Interviewer: A phenylalanine sits on a strand of bacterial single-strand binding protein, in a site otherwise rich in glutamates and lysines. That protein is our target, and the binder is an antibody Fv.

The target sequence is: MKQEMMNINANLVAEPIFSSFEKDGETVEVVNFALVKKYGKGKEYINCAAYGEKVETAKDFVKGDLIHIFGYFKEREKDGKTYKNFLVKSYNKIEKKENKEEE

The starting design is: VH: QVQLVQSGAEVKKPGASVKVSCKASGYTFTDFPMHWVRQAPGQGLEWMGRILPEEGNTKYAPRLQDRVTMTRDTSTSTVYMELSSLRSEDTAVYYCARTGGLTIAYWGQGTTVTVSS VL: DVVMTQSPLSLPVTLGQPASISCKSSQSLPRKNGKIFFNWFQQRPGQSPRRLIYWASKRDSGVPDRFSGSGSGTDFTLKISRVEAEDVGVYYCMQDLGPHGTFGQGTRLEIK

In silico complex, binder last:
């Protein structure tokens, strides 16, 4: 079954959570963060994970930053409940453009 | 076991360029950032920049941004640092360094670059 | 840019006595899930740097327990409870929170 790749822009809910642990003799580095996207009176939360070298990008994220994510949703089950995570392939903070006319 | 093996010493004239290599082994090359740090004789450590080997994304120290280029070759697990328009103050030992626990952890043996007329 | 300022720059110590090195950042270093991207490195004469402490207080693998790190905000400290001859070298602090890392100027530890 093919994973559907998506581009999403949303705001960072809280500071990212960085983890480093050993699995099968290798260091695994991961960052977890939640984004929020508003729809009228409602909100949608997107739980994201980025692995490996990709964690570096999130080091300067602060609450409220507008983040672009590219990747796909993956479902998993834990304790009989289904969880939906966005597995990040690439992402970046969207910064306000500098309004310089010579550029 | 993480190993970072750098290319050998270089002697250059002012105005030339130098390209230092760092070959990684003992881990999945594309999983970790690689940094470059230099140390002039009798001086402290100066961060130069880092590269993300999977995608090739770079960030450079502002003072060096116009003269430094970092690249990689994933097929040989090697990163490169090129410094152009060399000056005598660029004489230093150049280190590659890999992260561990999200911060710089493993260092190469260093490459001496001497810039003299 | 975050400036890291070490003191003292030269630290002569009697063998077996404690040593303390201070590092002060020009900006408060934030916690990211209880972690501060602040490190201590040791460089013995003629060698590459070696990480001693990361996340301000976590001792790296193989680092003797006589080394300890502490601090938060702008003020960080490396302590050596009992200096040994092998501890001679230069000690560097570093912050590694984007956009780019910066090092302190170094503290030379010598046995007097």
């Amino acid at each position: 079954m093919k994973q559907e790749m998506m581009n999403i822009n949303a705001n960072l809910v809280a500071e990212p959570i960085f983890s480093s642990f050993e699995k099968d003799g290798e260091t695994v580095e991961v960052v977890n963060f939640a984004l929020v996207k508003k729809y009228g009176k409602g909100k949608e939360y997107i739980n994201c994970a980025a692995y490996g070298e990709k964690v570096e990008t999130a080091k300067d994220f602060v609450k409220g930053d507008l983040i672009h994510i590219f990747g796909y949703f993956k479902e998993r089950e834990k304790d009989g409940k289904t969880y939906k995570n966005f597995l990040v392939k690439s992402y970046n903070k969207i910064e306000k453009k500098e309004n310089k006319e010579e550029e | 076991q993480v190993q970072l093996v750098q290319s050998g010493a270089e002697v250059k004239k002012p105005g030339a360029s130098v390209k230092v290599s760092c070959k990684a082994s003992g881990y999945t090359f594309t999983d970790f950032p690689m940094h470059w740090v230099r140390q002039a004789p009798g001086q402290g450590l100066e961060w130069m920049g880092r590269i993300l080997p999977e995608e090739g994304n770079t960030k450079y120290a502002p003072r060096l941004q116009d003269r430094v280029t970092m690249t990689r070759d994933t097929s040989t697990s090697t990163v490169y640092m090129e410094l152009s328009s060399l000056r005598s103050e660029d004489t230093a030992v150049y280190y590659c360094a890999r992260t561990g626990g999200l911060t710089i952890a493993y260092w190469g043996q260093g490459t001496t670059v001497t810039v003299s007329s | 840019d975050v400036v890291m300022t070490q003191s003292p720059l030269s630290l002569p110590v009697t063998l077996g006595q404690p040593a303390s090195i201070s590092c002060k950042s020009s900006q408060s270093l934030p916690r990211k899930n209880g972690k501060i991207f602040f490190n201590w490195f040791q460089q013995r004469p003629g060698q590459s740097p070696r990480r001693l402490i990361y996340w301000a207080s976590k001792r790296d693998s193989g680092v003797p327990d006589r080394f300890s790190g502490s601090g938060s905000g702008t003020d960080f400290t490396l302590k050596i409870s009992r200096v040994e001859a092998e501890d001679v070298g230069v000690y560097y602090c570093m912050q590694d929170l984007g956009p780019h890392g910066t090092f302190g100027q170094g503290t030379r530890l010598e046995i007097k």

How should we read the comparisons?

Designer: Every structure and binding outcome here is computed, not measured. H: and L: mark the binder's heavy and light chains, and residues without a prefix belong to the target. Numbering runs sequentially along each chain. Each candidate is made from the best design so far, the reference, and compared with it.

Interviewer: L:L97, in CDR-L3, rests against K59. Does L:L97→S retain, exceed or fall short of the starting design's predicted binding?

Designer: It exceeds it in the prediction and becomes the reference. The serine only grazes K59 and D60, and H:L102 loses its backbone hydrogen bond to E29. These contacts do not explain the improvement.

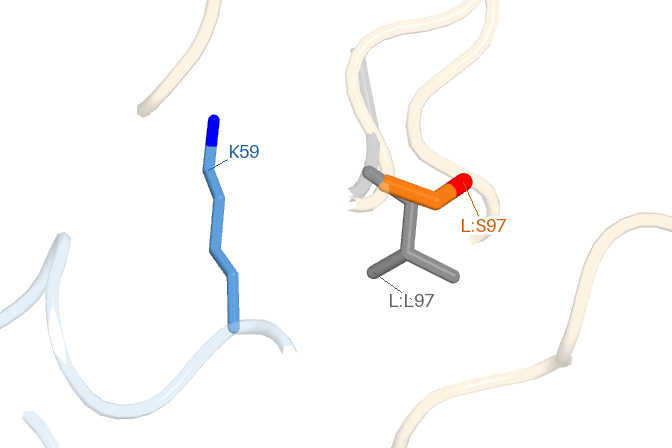
L:L97→S beside K59, with the old side chain gray, the new one orange and target residues blue. Throughout, dashed lines are the polar contacts of just the one model drawn; some don't hold up in repeat predictions, and the text doesn't count them.

Interviewer: L:F37, in CDR-L1, lies against F18 and K59. Is L:F37→N expected to increase affinity?

Designer: No, a large decrease is expected, and the reference stays. The candidate has no reliably modelled position on the target. A small polar amide probably cannot replace a ring that covers both F18 and the hydrocarbon stretch of a lysine.

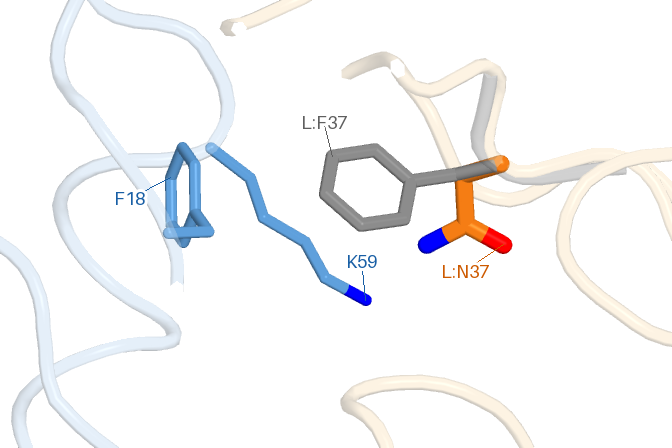
L:F37→N, overlaid on the earlier pose, with F18 and K59.

Interviewer: H:L52, in CDR-H2, sits against E53 and E56 on the target's helix. Characterise the effect of H:L52→Y.

Designer: Strongly unfavourable: predicted binding suffers badly, so leucine stays. No dependable arrangement of the complex emerges. The tyrosine ring may be too bulky for the space beside the helix.

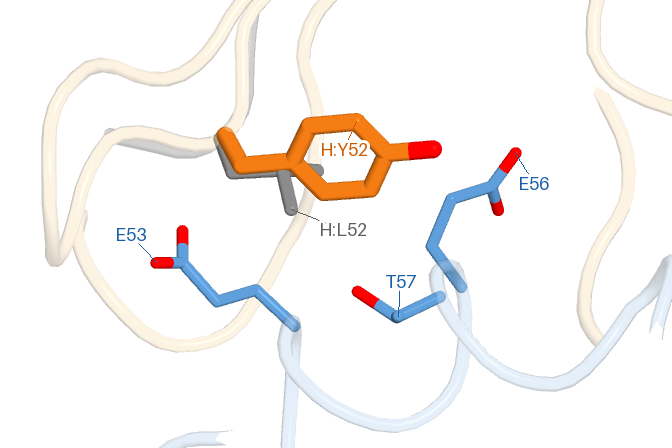
H:L52→Y, overlaid on the earlier pose, with E53, E56 and T57.

Interviewer: H:P33 in CDR-H1 also meets E53 and E56, while H:P53 in CDR-H2 just brushes E53. Gain, loss or no change from H:P33→N/H:P53→H?

Designer: A large predicted loss, and both prolines stay. The binding geometry is too uncertain to assign new contacts. Proline restricts the backbone, so loop shape may suffer along with packing, but neither mutation can be blamed individually.

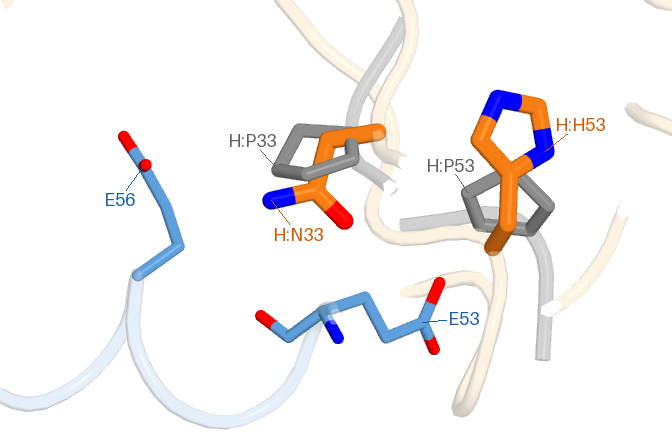
H:P33→N/H:P53→H, overlaid on the earlier pose, with E53 and E56.

Interviewer: H:E55, in CDR-H2, hydrogen-bonds to E53 through its backbone. Does H:E55→N strengthen or weaken the complex?

Designer: It weakens the modelled complex and is not kept. Asparagine makes the same backbone bond, so that contact does not account for the drop. Losing a negative charge near K54 might matter.

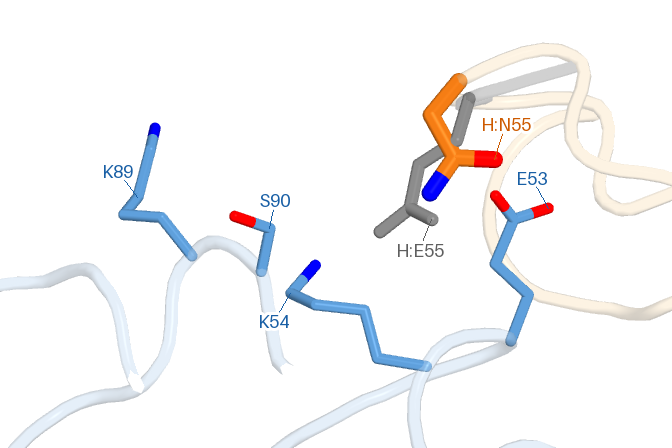
H:E55→N with E53, K54, K89 and S90.

Interviewer: Return to H:L52 and its packing against E53 and E56. Predict the consequence of H:L52→R for target engagement.

Designer: Probably much weaker engagement, and the reference holds. Arginine looks like a natural partner for glutamates, yet the prediction yields no convincing placement. Taken with the tyrosine result, this suggests that a compact hydrophobic fit matters more here than complementary charge.

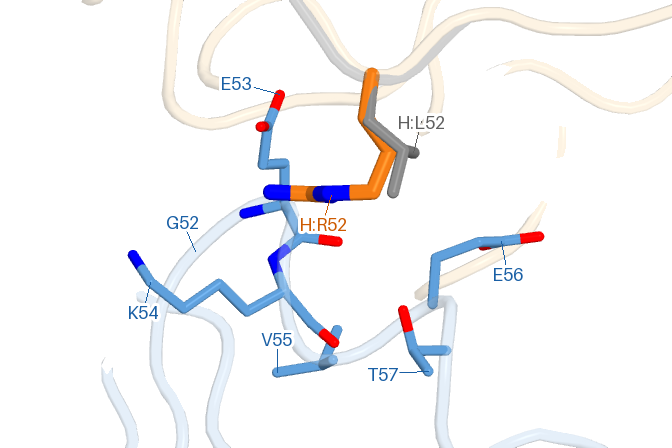
H:L52→R, overlaid on the earlier pose, with target residues G52 through T57.

Interviewer: L:D96, in CDR-L3, makes a salt bridge and a backbone hydrogen bond to K59, close to the like-charged E56. L:F37 covers F18 and K59. Does L:F37→V/L:D96→G match, exceed or fall short of the reference?

Designer: Its computed binding falls far short, and neither mutation is carried forward. There is no trustworthy pose to inspect. Losing the ring is a plausible cause, given the asparagine candidate, but the glycine could contribute too.

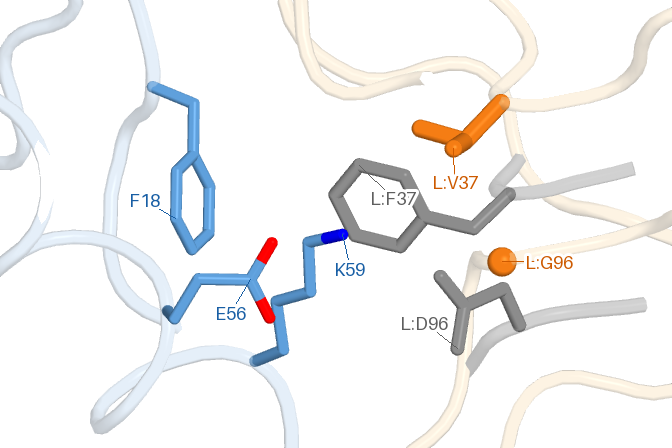
L:F37→V/L:D96→G with F18, E56 and K59.

Interviewer: H:L102, in CDR-H3, nestles against F18 and E29, and its backbone hydrogen-bonds to K59. Is H:L102→K expected to raise affinity?

Designer: No, a steep fall is expected, so the reference stands. The model cannot place this candidate with confidence. Even with E29 nearby, tucking a charged group against F18 probably costs more than it returns.

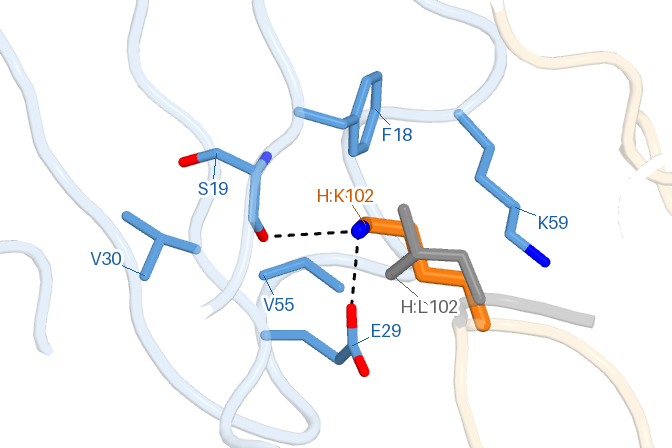
H:L102→K with F18, S19, E29, V30, V55 and K59.

Interviewer: Take the same leucine, against F18 and E29. How would you characterise H:L102→F?

Designer: Strongly favourable: predicted binding improves greatly, and this becomes the reference. Phenylalanine keeps the leucine's contacts and also reaches S19 and V55. Elsewhere, L:K35 gains a hydrogen bond to the backbone of F18, while H:F32 loses its packing against T27. The larger ring likely fills the space between the target's strands and helix more completely.

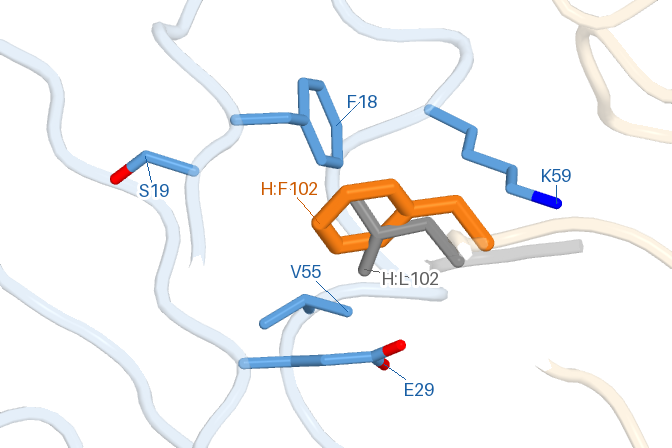
H:L102→F with F18, S19, E29, V55 and K59.

Interviewer: H:F102 now touches F18, S19, E29 and V55. Gain, loss or no change from H:F102→M?

Designer: A predicted loss, so phenylalanine stays. Methionine contacts F18, E29, V55 and K59 and keeps the backbone bond to K59, but it misses S19, and H:F32 comes away from E29. A flexible chain seems to fill this space less well than a broad, rigid ring.

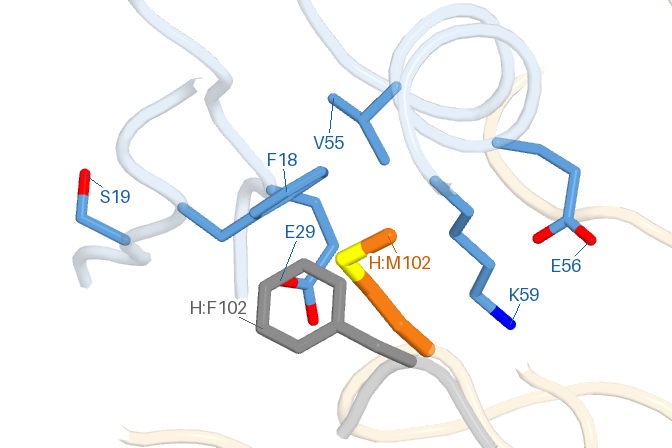
H:F102→M with F18, S19, E29, V55, E56 and K59.

Interviewer: H:D31, in CDR-H1, lies near E26 and shares a backbone-to-backbone hydrogen bond with E53. H:E54, in CDR-H2, presses against E53, bonds to it through its backbone and forms a salt bridge with K54. Does H:D31→F/H:E54→G strengthen or weaken the complex?

Designer: It strengthens the predicted complex, and both mutations join the reference. H:F31 lies against E26, and both positions keep their backbone bonds to E53, though glycine gives up the packing and salt bridge. New backbone hydrogen bonds run from H:T28 to E26 and from H:F102 to E29. Each mutation removes an acid beside a target glutamate, so reduced repulsion is a likely reason, but the credit belongs to the pair.

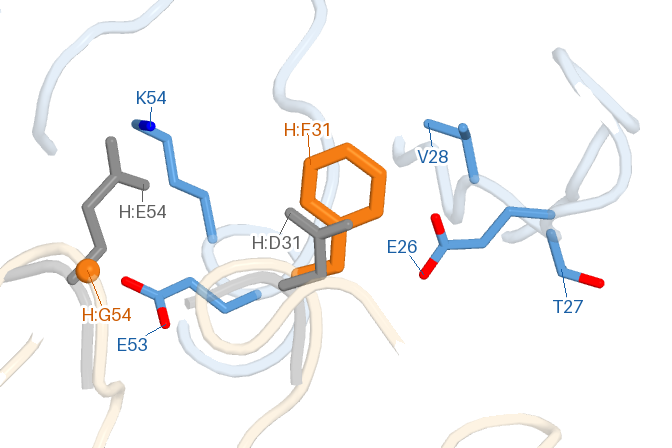
H:D31→F/H:E54→G with E26, T27, V28, E53 and K54.

Interviewer: L:D96 still has its salt bridge and backbone bond to K59, with E56 close by. What do you predict for engagement with L:D96→Q?

Designer: Probably no real change, and the reference keeps aspartate. Glutamine makes only glancing contact with K59. Perhaps the lost attraction is offset by relief from the repulsion of E56.

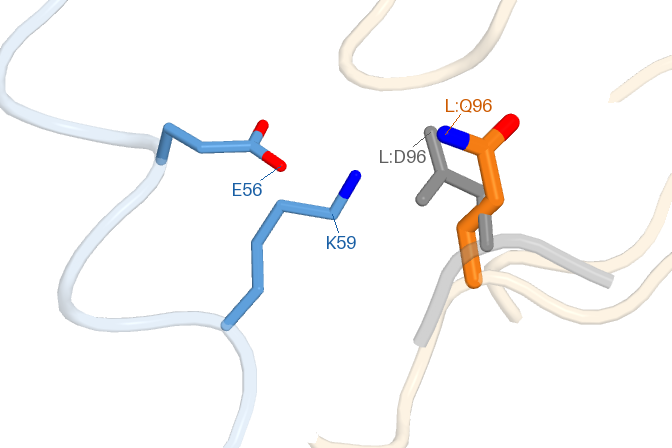
L:D96→Q with E56 and K59.

Interviewer: L:K32, in CDR-L1, forms a salt bridge with E15, leans on F18 and hydrogen-bonds to the backbones of K59 and F61. Does L:K32→R retain, exceed or fall short of the reference's binding?

Designer: It retains about the same predicted binding, so lysine stays. Arginine reproduces all those contacts, presumably because it also offers a long chain with a positive, hydrogen-bonding tip.

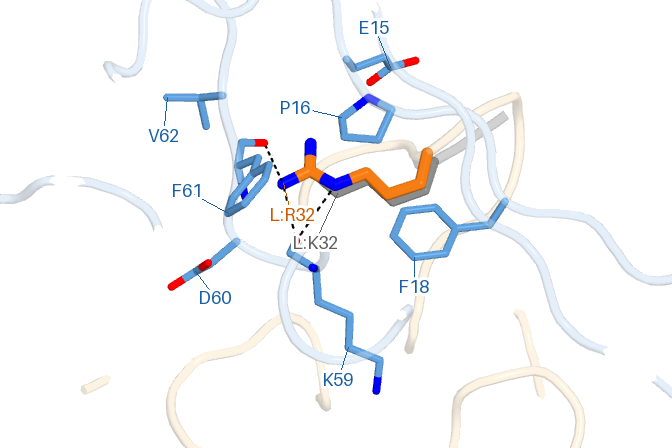
L:K32→R with surrounding target residues including E15, F18, K59 and F61.

Interviewer: H:F31 rests on E26, and H:F102 sits among F18, S19, E29 and V55. Is restoring the starting residues, H:F31→D/H:F102→L, expected to increase affinity?

Designer: No, a decrease is expected, and both phenylalanines remain. Aspartate again puts negative charge near E26, while leucine loses S19, V55 and the backbone bond to E29. H:T28 also loses its backbone bond to E26, and H:E55 loses the packing and salt bridge it has with K54 in the reference. Poorer filling at H:102 fits the earlier comparison, but the share due to H:31 is unresolved.

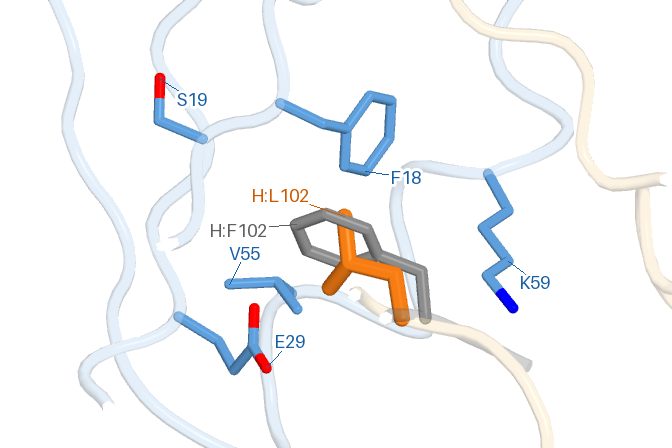
The H:F102→L mutation with F18, S19, E29, V55 and K59.

Interviewer: L:K32 links E15, F18 and the backbones of K59 and F61, whereas L:S97 only skims K59 and D60. Gain, loss or no change from L:K32→L/L:S97→D?

Designer: A computed loss, and the reference is unchanged. Leucine touches E15 and bonds to it through its backbone, but the salt bridge and the lysine's other partners are gone. Aspartate hardly meets K59 or D60. L:N33 also loses its hydrogen bond to the backbone of F18, and H:E55 its packing against K54. The missing lysine contacts are a plausible cause, although an acid near D60 may hurt as well.

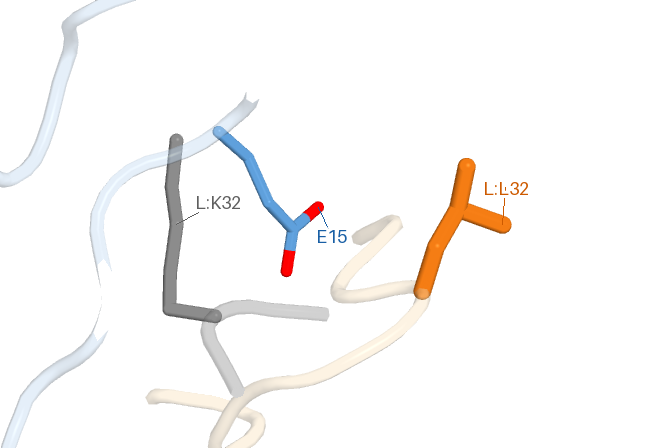
The L:K32→L mutation beside E15, with the old binder overlaid on the new pose.

Interviewer: H:G54 meets E53 through a backbone hydrogen bond alone. Does H:G54→K strengthen or weaken the complex?

Designer: Neither, by prediction, so glycine stays. Lysine keeps that bond and adds packing against E53. Its neighbour H:E55 is no longer close to the like charge of E53, but loses its packing and salt bridge with K54. These changes may roughly cancel.

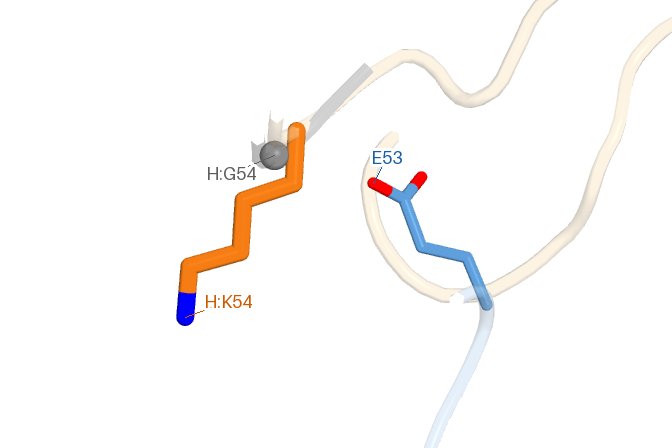
H:G54→K beside E53.

Interviewer: L:F37 still lies against F18 and K59. Predict the consequence of L:F37→Y for engagement.

Designer: Much weaker engagement is predicted, and phenylalanine stays. Tyrosine keeps K59 but loses F18. Although H:F31 gains contact with V28, H:F102 loses S19 and its backbone bond to E29, and L:K32 loses its salt bridge with E15. The added hydroxyl probably cannot be accommodated without shifting the surrounding interface.

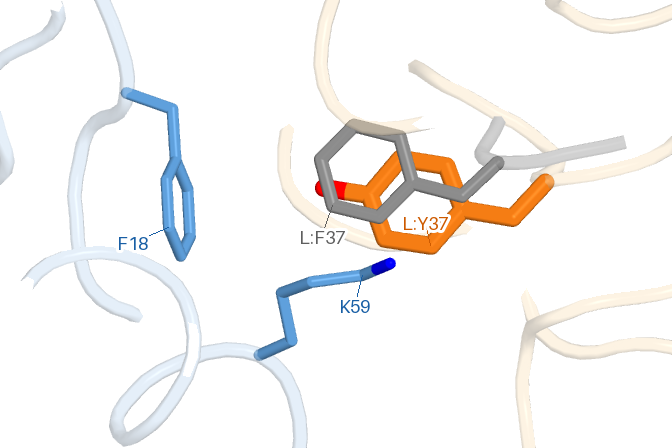
L:F37→Y with F18 and K59.

Interviewer: Which candidate ranks highest overall?

Designer: The one carrying H:D31→F/H:E54→G/H:L102→F/L:L97→S. Its predicted binding is far better than the starting design's, and its interface is modelled with confidence, though whether it really binds is unknown.

Its sequence is: VH: QVQLVQSGAEVKKPGASVKVSCKASGYTFTFFPMHWVRQAPGQGLEWMGRILPGEGNTKYAPRLQDRVTMTRDTSTSTVYMELSSLRSEDTAVYYCARTGGFTIAYWGQGTTVTVSS VL: DVVMTQSPLSLPVTLGQPASISCKSSQSLPRKNGKIFFNWFQQRPGQSPRRLIYWASKRDSGVPDRFSGSGSGTDFTLKISRVEAEDVGVYYCMQDSGPHGTFGQGTRLEIK

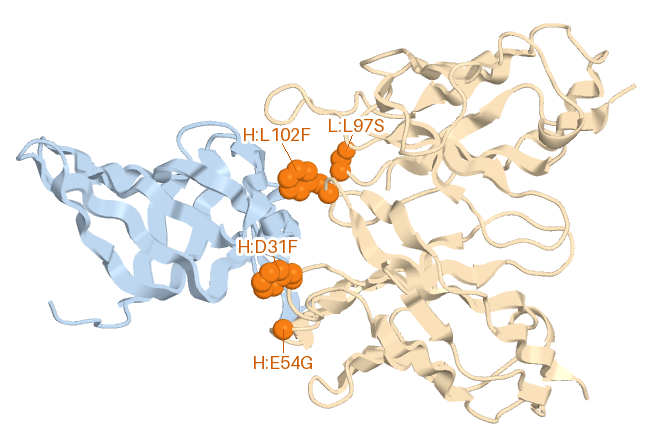
The whole final complex, with the target pale blue, the binder pale orange and the side chains that differ from the start as orange spheres.

Interviewer: What does this target want from a binder?

Designer: The predictions favour nonpolar aromatic rings around F18. At H:102, phenylalanine outranks leucine and methionine, and lysine does very poorly. At L:37, phenylalanine is strongly preferred even to tyrosine. Beside them, L:32 suits a long, positive side chain, either lysine or arginine, that reaches E15 and the target's backbone.

Along the helix, they favour compact packing against E53 and E56. That means leucine at H:52, avoiding tyrosine and arginine, and keeping the prolines at H:33 and H:53, which are assessed only together. Glutamate is preferred to asparagine at H:55, and serine to leucine at the lightly engaged L:97.

Charge is best judged position by position. Phenylalanine at H:31 with glycine at H:54 is favoured over acids facing E26 and E53, yet lysine at H:54 brings no further predicted gain, and glutamine can replace the salt-bridging aspartate at L:96. Acidic as this site is, the predictions favour a close fit around F18 and the helix over simply adding positive charge.